# An antibody Fv against the sulfur carrier protein ThiS

## The starting design and how it sits

The target is ThiS, a small sulfur carrier protein of thiamine biosynthesis. All structures and binding changes described here come from computer prediction, not from the lab.

Target sequence: MIAIKVNQEDHHILENITLQEFVENLKIQTNGIAIAINNTVVKKTDWSSRLLQNNDDILIIKSTQGG

Starting design: VH: QVQLVQSGAELKKPGASVKLSCKASGYTFTDNAISWVKQATGQGLEWIGEIIPFFDKTYYNEKFKGRATLTADKSTSTAYMELRSLRSEDSAVYFCARIDIILGMDIWGTGTTVTVSS VL: DIQMTQSPSSLSASVGDRVTITCKASDHIDGDLAWYQQKPGQAPRLLISGASNLATGVPSRFSGSGTGKDYTLTISSLQPEDFATYYCQQSEGSPWTFGGGTKVEIK

Computed backbone of the complex, before any changes:
């Protein structure tokens, strides 16, 4: 288990989860969202390769264009 | 209490510019994008564009690109829309709205009436 | 741009009636549809997001349904406070676009 923060809320998740897998489990529309981890944009093409780490601070923002 | 407080009514002449404000309170300003929406008198709603303060990004409806400029001041939690080269068809109520990750445009400002007359 | 065709443009109904408003998208929007209520002199109020998810504080007499291009807002038992104009809005594609509105008048 690792501890992460998503939109100011604490979450505990399994290790070795990618950002892509995490977002898919949120059951939100992924069209038109942008994501930052630790104040740095994570491009949509990088979501499947970015492993979530303990203490990651994740911000998910809905927009018309997406990240 | 989440609120968007918009600036007061504006009376302008054709060719002038106007800069409208939308002050956010009750949430972390950089957590969300802000949309701007036009409603001409007795007409429907038209999306102008959005600003994402966290990323310093703006996106515009092509109909307004080149005349509208969206900005934000993170230190005052305030979004702005400037509209240049005003015409009579720009007479409308202009709303700002917060974009929530789940709900979409869940919190709206009370609107600012802009009147353009010669 | 994805065009939203809303019908009817206006209707009159009695308190207690079931009211149905439809919204048709010019392209597939995968449930990325919201419904708003607007009373004269006020900002729009979000009623429904994601085609069917009732927003906080919205009475349960409001419901939404639809998939693909065809969406419906239903008011199961119209109340006097439901006199308003209703708008659909798609968030599938940029620019975000609204239907032309449906004015609901209480007889």
């Amino acid at each position: 288990m690792i501890a992460i923060k998503v939109n100011q809320e604490d979450h505990h998740i399994l290790e070795n989860i990618t950002l892509q897998e995490f977002v898919e489990n949120l059951k939100i529309q992924t069209n038109g969202i942008a994501i930052a981890i630790n104040n740095t944009v994570v491009k949509k093409t990088d979501w499947s390769s970015r492993l979530l780490q303990n203490n990651d601070d994740i911000l998910i923002i809905k927009s018309t264009q997406g990240g | 209490q989440v609120q968007l407080v918009q600036s007061g009514a504006e009376l302008k002449k054709p060719g002038a510019s106007v800069k409208l404000s939308c002050k956010a309170s009750g949430y972390t300003f950089t957590d969300n994008a802000i949309s701007w929406v036009k409603q001409a008198t007795g007409q429907g709603l038209e999306w102008i564009g959005e600003i994402i303060p966290f990323f310093d990004k703006t996106y515009y409806n092509e109909k307004f690109k080149g005349r509208a400029t969206l900005t934000a001041d993170k230190s005052t939690s305030t979004a702005y829309m400037e509209l240049r080269s005003l015409r009579s068809e720009d007479s409308a109520v202009y709303f700002c709205a917060r974009i929530d990750i789940i709900l979409g445009m869940d919190i709206w400002g009370t609107g600012t009436t802009v009147t353009v007359s010669s | 741009d994805i065009q939203m065709t809303q019908s009817p443009s206006s209707l009159s109904a009695s308190v207690g009636d079931r009211v149905t408003i439809t919204c048709k998208a010019s392209d597939h929007i995968d449930g990325d549809l919201a419904w708003y209520q607007q009373k004269p002199g006020q900002a729009p109020r979000l009623l429904i997001s994601g085609a069917s998810n009732l927003a906080t504080g919205v009475p349960s007499r409001f419901s939404g349904s639809g998939t693909g291009k065809d969406y419906t807002l239903t008011i199961s038992s119209l109340q006097p406070e439901d006199f308003a104009t209703y708008y659909c809005q798609q968030s599938e594609g940029s620019p975000w676009t609204f239907g032309g509105g449906t004015k609901v008048e209480i007889k």

Residues are numbered sequentially along each chain, not by an antibody scheme.

In CDR-H2, heavy-chain Ile52, Phe54 and Phe55 cover a hydrophobic patch formed by target Ala34, Ala36, Val41, Leu59 and Ile61. In CDR-H3, heavy-chain Ile101 rests against target Ile28, Ile60 and Lys62. The target's C-terminal tail runs between the two chains, with its Thr64 hydrogen-bonded to heavy-chain Glu50 and flanked by heavy-chain Trp47 and light-chain Trp96. The light chain adds hydrogen bonds to target Gln29, Asn31 and Gln65.

## The heavy-chain loops and their neighbours

In step 1, the replacements heavy-chain Asp31 to Thr, Phe54 to Met and Phe55 to Tyr make for a much worse predicted binder. Originally, Asp31 touches target Leu59 and both phenylalanines lie on the hydrophobic patch. The variant has no reliable pose, so its contacts are unknown. Disturbing both rings is a plausible cause, though no replacement is isolated.

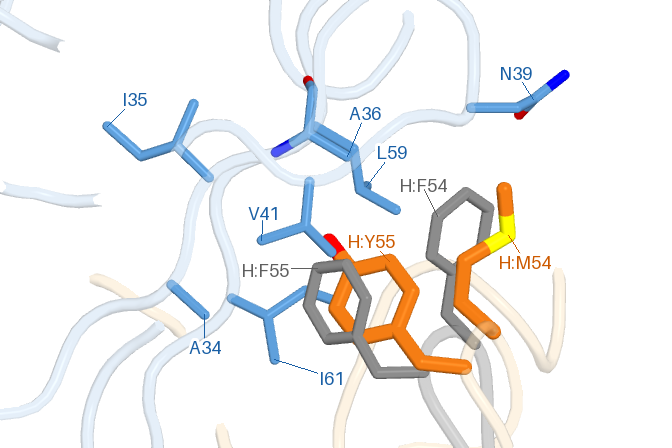
Heavy-chain Phe55 to Tyr and Phe54 to Met near target Ala34, Ala36, Val41, Leu59 and Ile61, with old side chains gray, new ones orange and target residues blue. Throughout, dashed lines are the polar contacts of just the one model drawn; the discussion ignores those that don't recur across predictions.

Judged against the current lead, still the starting design, heavy-chain Tyr59 to Glu in step 2 confers essentially no change in predicted binding. Tyrosine lies against target Gln65, whereas glutamate only grazes it and target Thr64. Light-chain Ser94 also loses its hydrogen bond to that glutamine, so these contacts seem dispensable. The replacement is not kept.

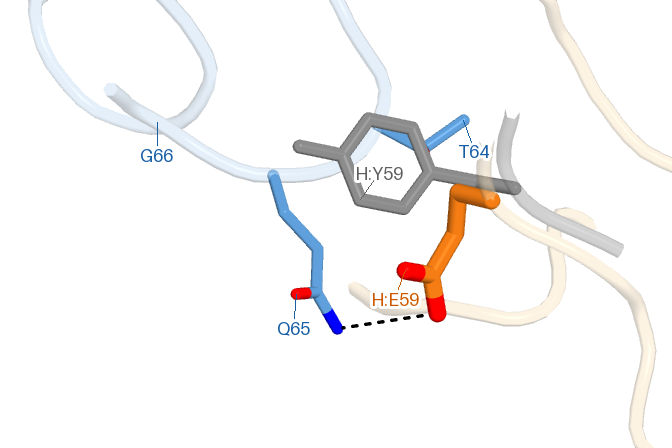
Heavy-chain Tyr59 to Glu beside target Thr64, Gln65 and Gly66.

Following heavy-chain Asn32 to Gly, heavy-chain Phe55 to Tyr and light-chain Asp32 to Pro in step 3, predicted binding is sharply reduced, and no dependable pose emerges. In the lead, Asn32 brushes target Ile61 and Asp32 hydrogen-bonds to target Gln29, which a proline side chain cannot do. Tyr55 recurs from step 1, hinting that its hydroxyl suits the hydrophobic patch poorly, but neither step tests it alone.

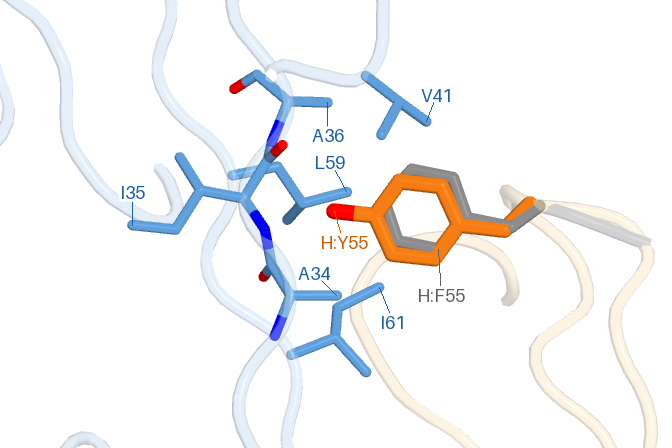
Heavy-chain Phe55 to Tyr near target Ala34, Ala36, Val41 and Ile61.

If heavy-chain Phe54 to Leu and light-chain Ser91 to Arg are introduced, as in step 4, the predicted verdict is severe impairment. The complex cannot be placed with confidence. Leucine offers less surface than the ring that covers target Ala36, Asn39 and Leu59, while arginine brings bulk and positive charge where serine skims target Lys62. Either could be responsible.

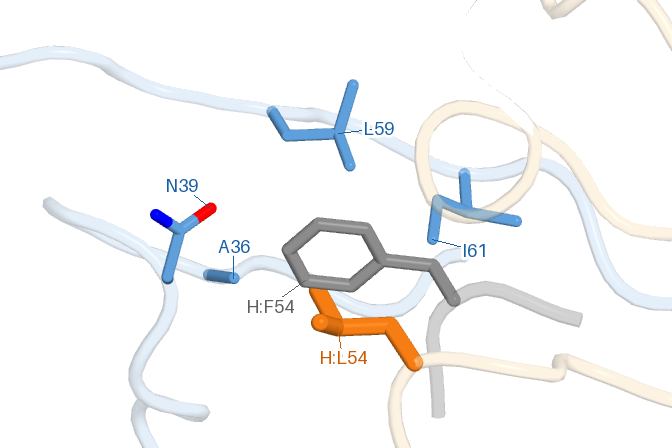
Heavy-chain Phe54 to Leu near target Ala36, Asn39, Leu59 and Ile61.

Against the target, heavy-chain Asp100 to Tyr in step 5 makes for a far worse predicted binder, again without a reliable pose. This CDR-H3 aspartate has only marginal contact with target Lys62, so contacts alone do not explain the loss. Its charge may complement the lysine, or the loop may not accommodate a ring here. The starting design remains the current lead.

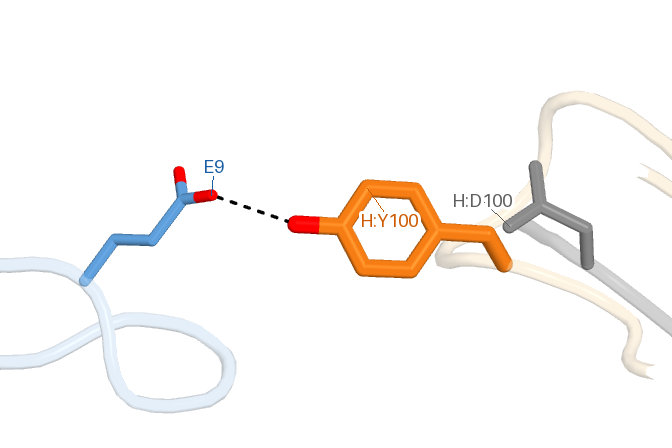
Heavy-chain Asp100 to Tyr with target Glu9.

## The light-chain edge

Compared with the current lead, light-chain Asp30 to Asn and Trp96 to Thr in step 6 confer little change in predicted binding. Position 30 makes no lasting contact either way, and the smaller Thr96 still meets target Thr64. Nearby contacts shuffle: heavy-chain Glu50 gains a hydrogen bond to target Ser63, while light-chain Asp32 loses its bond to target Gln29. The large ring appears optional, but the pair is not carried forward.

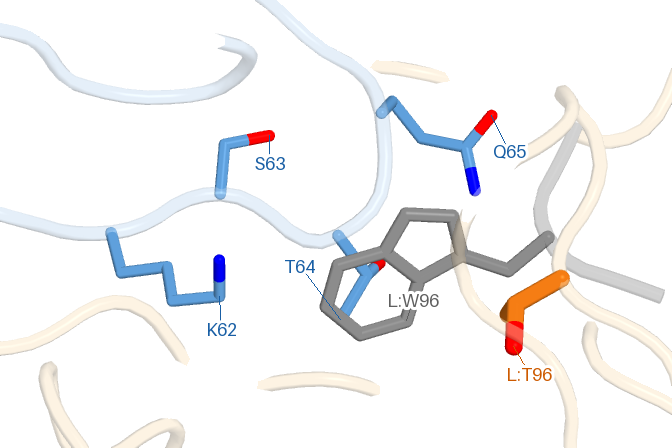
Light-chain Trp96 to Thr beside target Lys62, Ser63, Thr64 and Gln65.

After light-chain Glu92 to Tyr in step 7, predicted binding is about the same, and the lead keeps its glutamate. Both residues hydrogen-bond to target Asn31 through their own backbone, which probably explains why such different side chains are interchangeable.

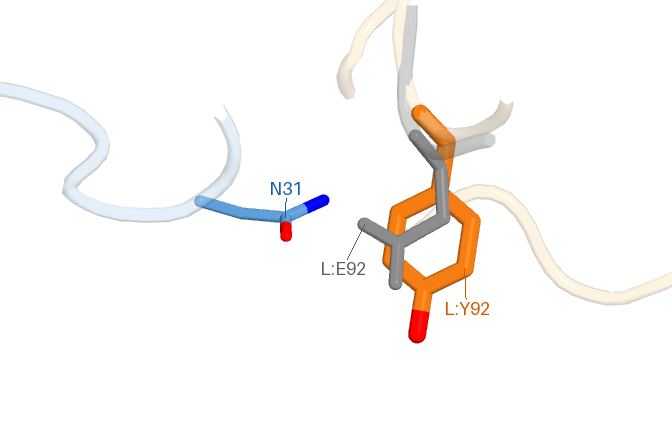
Light-chain Glu92 to Tyr beside target Asn31.

## CDR-H1 and CDR-H2 on the target's strands

When step 8 introduces heavy-chain Thr28 to Ile, heavy-chain Asp31 to His and light-chain Asp32 to Asn, the predicted verdict is improvement. His31 keeps the contact with target Leu59 and also reaches target Gln8, which the new isoleucine grazes where threonine had no steady partner. Light-chain Asn32 preserves the hydrogen bond to target Gln29. Heavy-chain Phe54 adds a contact with target Ile61, and light-chain Trp96 one with target Lys62. The broader footprint may explain the gain, though credit cannot be divided. All three replacements enter the current lead.

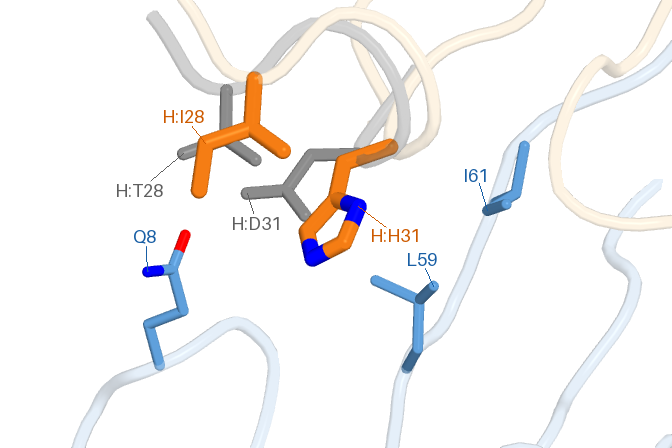
Heavy-chain Asp31 to His and Thr28 to Ile near target Gln8, Leu59 and Ile61.

In step 9, heavy-chain Phe54 to Tyr makes for a binder predicted to be essentially unchanged. The ring still covers target Ala36, Leu59 and Ile61, and its contact with target Asn39 becomes a hydrogen bond. Meanwhile, light-chain Asn32 loses its bond to target Gln29, possibly offsetting any benefit. Phe54 stays.

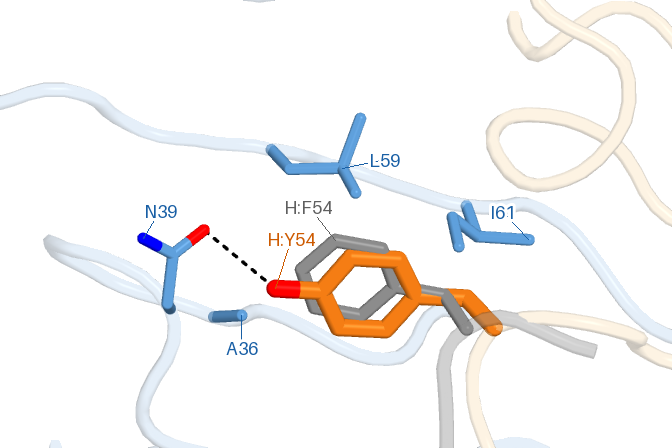
Heavy-chain Phe54 to Tyr near target Ala36, Asn39, Leu59 and Ile61.

## CDR-H3 and the site around target Ile28 and Ile60

Judged against the current lead, heavy-chain Ile101 to Leu in step 10 confers improved predicted binding and is adopted. Leucine retains target Ile28, Ile60 and Lys62 but gives up target Ile33, a contact the isoleucine has by this point. Losing a contact does not explain the gain; leucine's different branching may simply fit more comfortably.

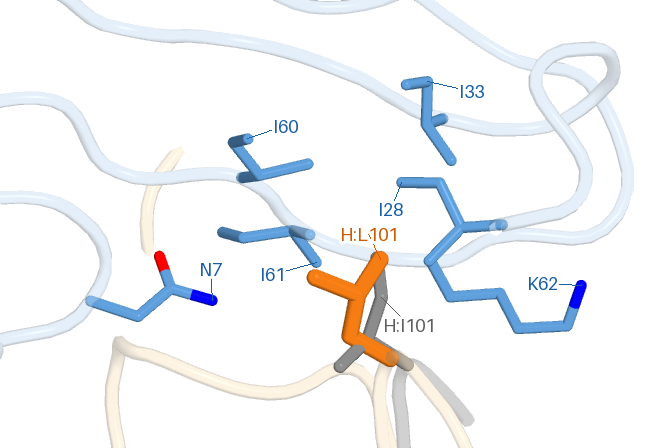
Heavy-chain Ile101 to Leu near target Ile28, Ile33, Ile60 and Lys62.

Following heavy-chain Leu101 to Tyr in step 11, predicted binding is enhanced. The ring stays on target Ile28 and Ile60 and exchanges target Lys62 for Asn7. The backbone of light-chain Ser91 gains a hydrogen bond to target Asn31, while heavy-chain Phe55 leaves target Ala36. A large ring with a polar tip seems to suit this hydrophobic site with a polar rim. Tyr101 joins the current lead.

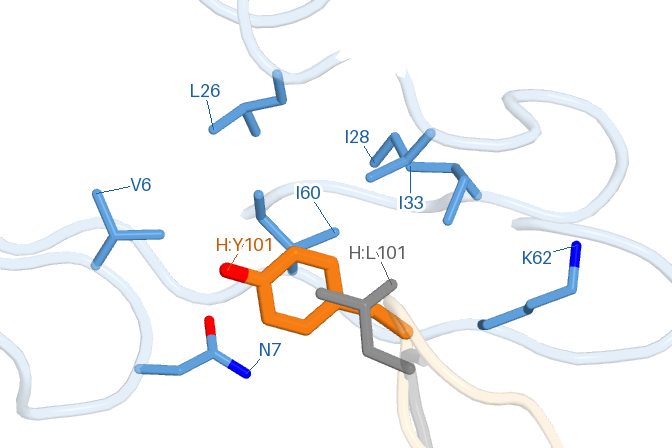
Heavy-chain Leu101 to Tyr near target Asn7, Ile28, Ile60 and Lys62.

If heavy-chain Thr30 to Tyr, heavy-chain Tyr101 to Pro and light-chain Ser94 to Tyr are introduced, as in step 12, the predicted verdict is severe impairment, with no trustworthy pose. Proline removes the ring spanning target Asn7, Ile28 and Ile60 and constrains the loop, making it a natural suspect. However, the new tyrosines could also crowd target Ile61, which Thr30 brushes, and target Gln65, which Ser94 hydrogen-bonds. None is kept.

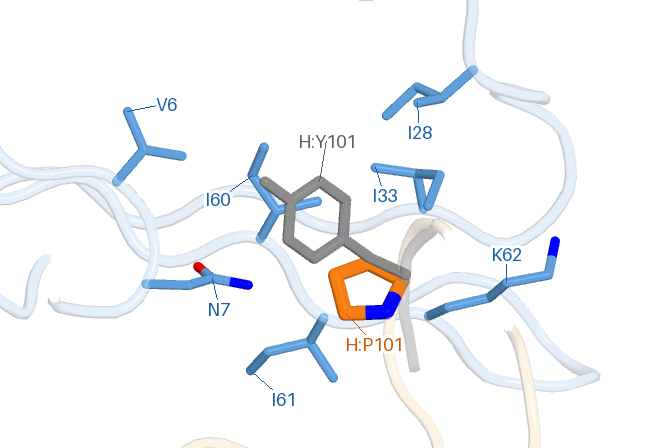
Heavy-chain Tyr101 to Pro near target Asn7, Ile28 and Ile60.

## Around the target's C-terminal tail

Against the target, heavy-chain Tyr59 to Phe in step 13 makes for an unchanged binder in the prediction. Both rings lie against target Gln65, suggesting that the hydroxyl contributes little. The current lead stands.

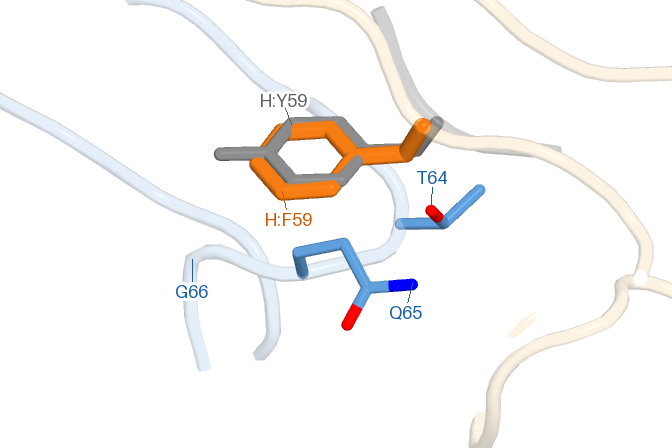
Heavy-chain Tyr59 to Phe beside target Thr64, Gln65 and Gly66.

Relative to the current lead, heavy-chain Thr30 to Asn, Thr58 to Ala and Tyr59 to Asn in step 14 confer improved predicted binding, and all are retained. Asn59 still meets target Gln65, position 58 remains out of steady contact, and position 30 loses its light touch on target Ile61. Heavy-chain Phe55 also leaves that isoleucine. The contacts do not account for the gain.

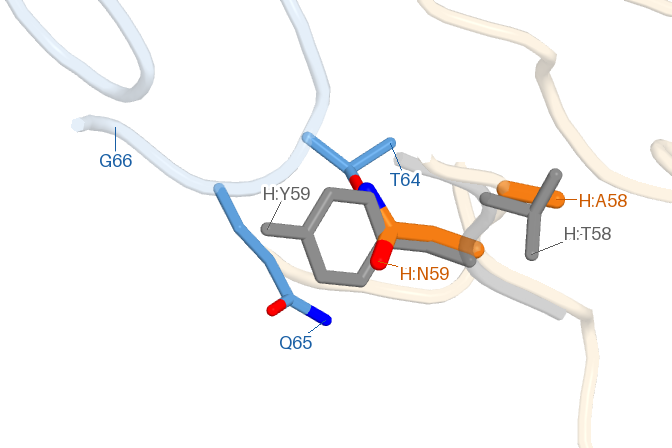
Heavy-chain Tyr59 to Asn and Thr58 to Ala near target Thr64, Gln65 and Gly66.

Following light-chain Ala55 to Val and Ser94 to Gly in step 15, predicted binding is enhanced, and this variant becomes the current lead. Position 55 has no steady target contact before or after. Ser94 by now only skims target Thr64 and Gln65, and glycine skims just the threonine. Extra room or flexibility beside the tail might help, but the contacts give no clear reason.

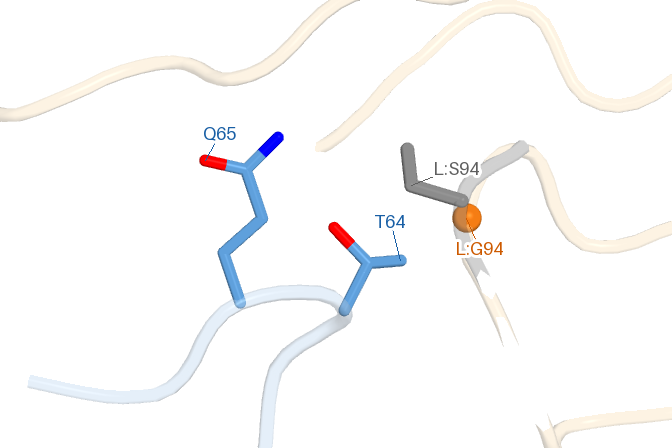
Light-chain Ser94 to Gly beside target Thr64 and Gln65.

When step 16 introduces heavy-chain Glu50 to Ile and Asn59 to Gly, the predicted verdict is severe impairment, and the current lead stands. Isoleucine still touches target Ser63 but cannot reproduce glutamate's hydrogen bonds to the backbone and side chain of target Thr64. Glycine loses target Gln65, and the hydrogen bonding to target Gln29 shifts from light-chain Asn32 to Ser91. Since position 59 tolerates varied residues, losing Glu50 is the likelier cause, though it is not isolated.

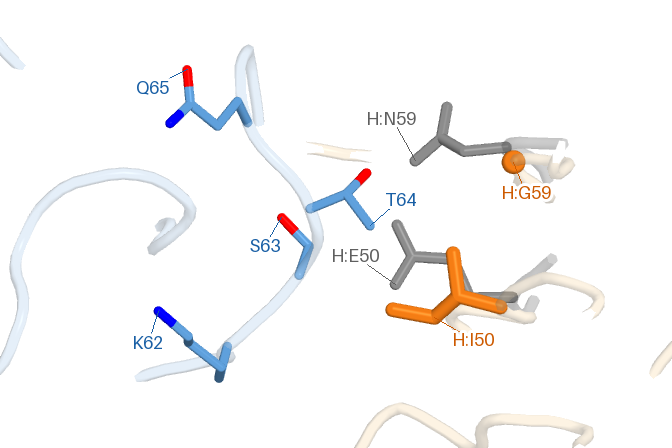
Heavy-chain Glu50 to Ile and Asn59 to Gly near target Ser63, Thr64 and Gln65.

## The resulting design

The best design comes from step 15 and combines the replacements of steps 8, 11, 14 and 15. It is predicted to bind far better than the start, with a confidently modelled interface.

Final design: VH: QVQLVQSGAELKKPGASVKLSCKASGYIFNHNAISWVKQATGQGLEWIGEIIPFFDKANYNEKFKGRATLTADKSTSTAYMELRSLRSEDSAVYFCARIDYILGMDIWGTGTTVTVSS VL: DIQMTQSPSSLSASVGDRVTITCKASDHIDGNLAWYQQKPGQAPRLLISGASNLVTGVPSRFSGSGTGKDYTLTISSLQPEDFATYYCQQSEGGPWTFGGGTKVEIK

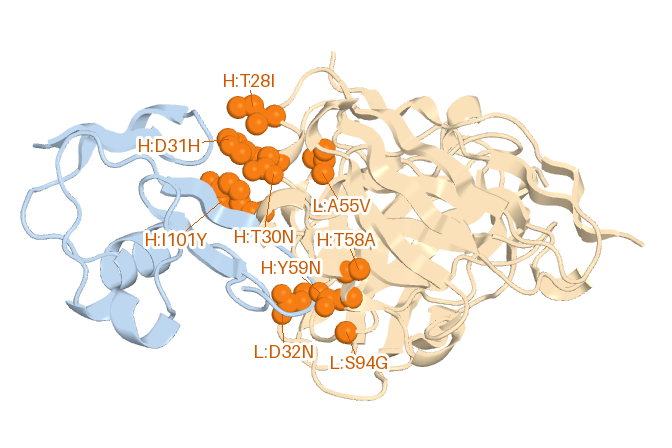
The whole final complex, with the target pale blue, the binder pale orange and side chains that differ from the start as orange spheres.

## What ThiS wants from a binder

The predictions favor aromatic rings at heavy-chain 54 and 55 over the target's hydrophobic patch, with Phe or Tyr at 54 and Phe at 55. At heavy-chain 101, against target Ile28 and Ile60, they prefer Tyr to Leu and Leu to Ile. They also favor keeping heavy-chain Glu50 as the hydrogen-bonding partner of target Thr64, and Asp at heavy-chain 100.

At the edges, heavy-chain Ile28 and His31 near target Gln8, and light-chain Asn32 at target Gln29, are favored as a set. Heavy-chain 59 and light-chain 92 and 96 appear tolerant.

The clearest replacement to avoid is Tyr at heavy-chain 100. On the weaker evidence of combined replacements, the predictions also disfavor non-aromatic residues at heavy-chain 54, Tyr at heavy-chain 55, a hydrophobic residue at heavy-chain 50, Arg at light-chain 91, and Pro at heavy-chain 101 or light-chain 32.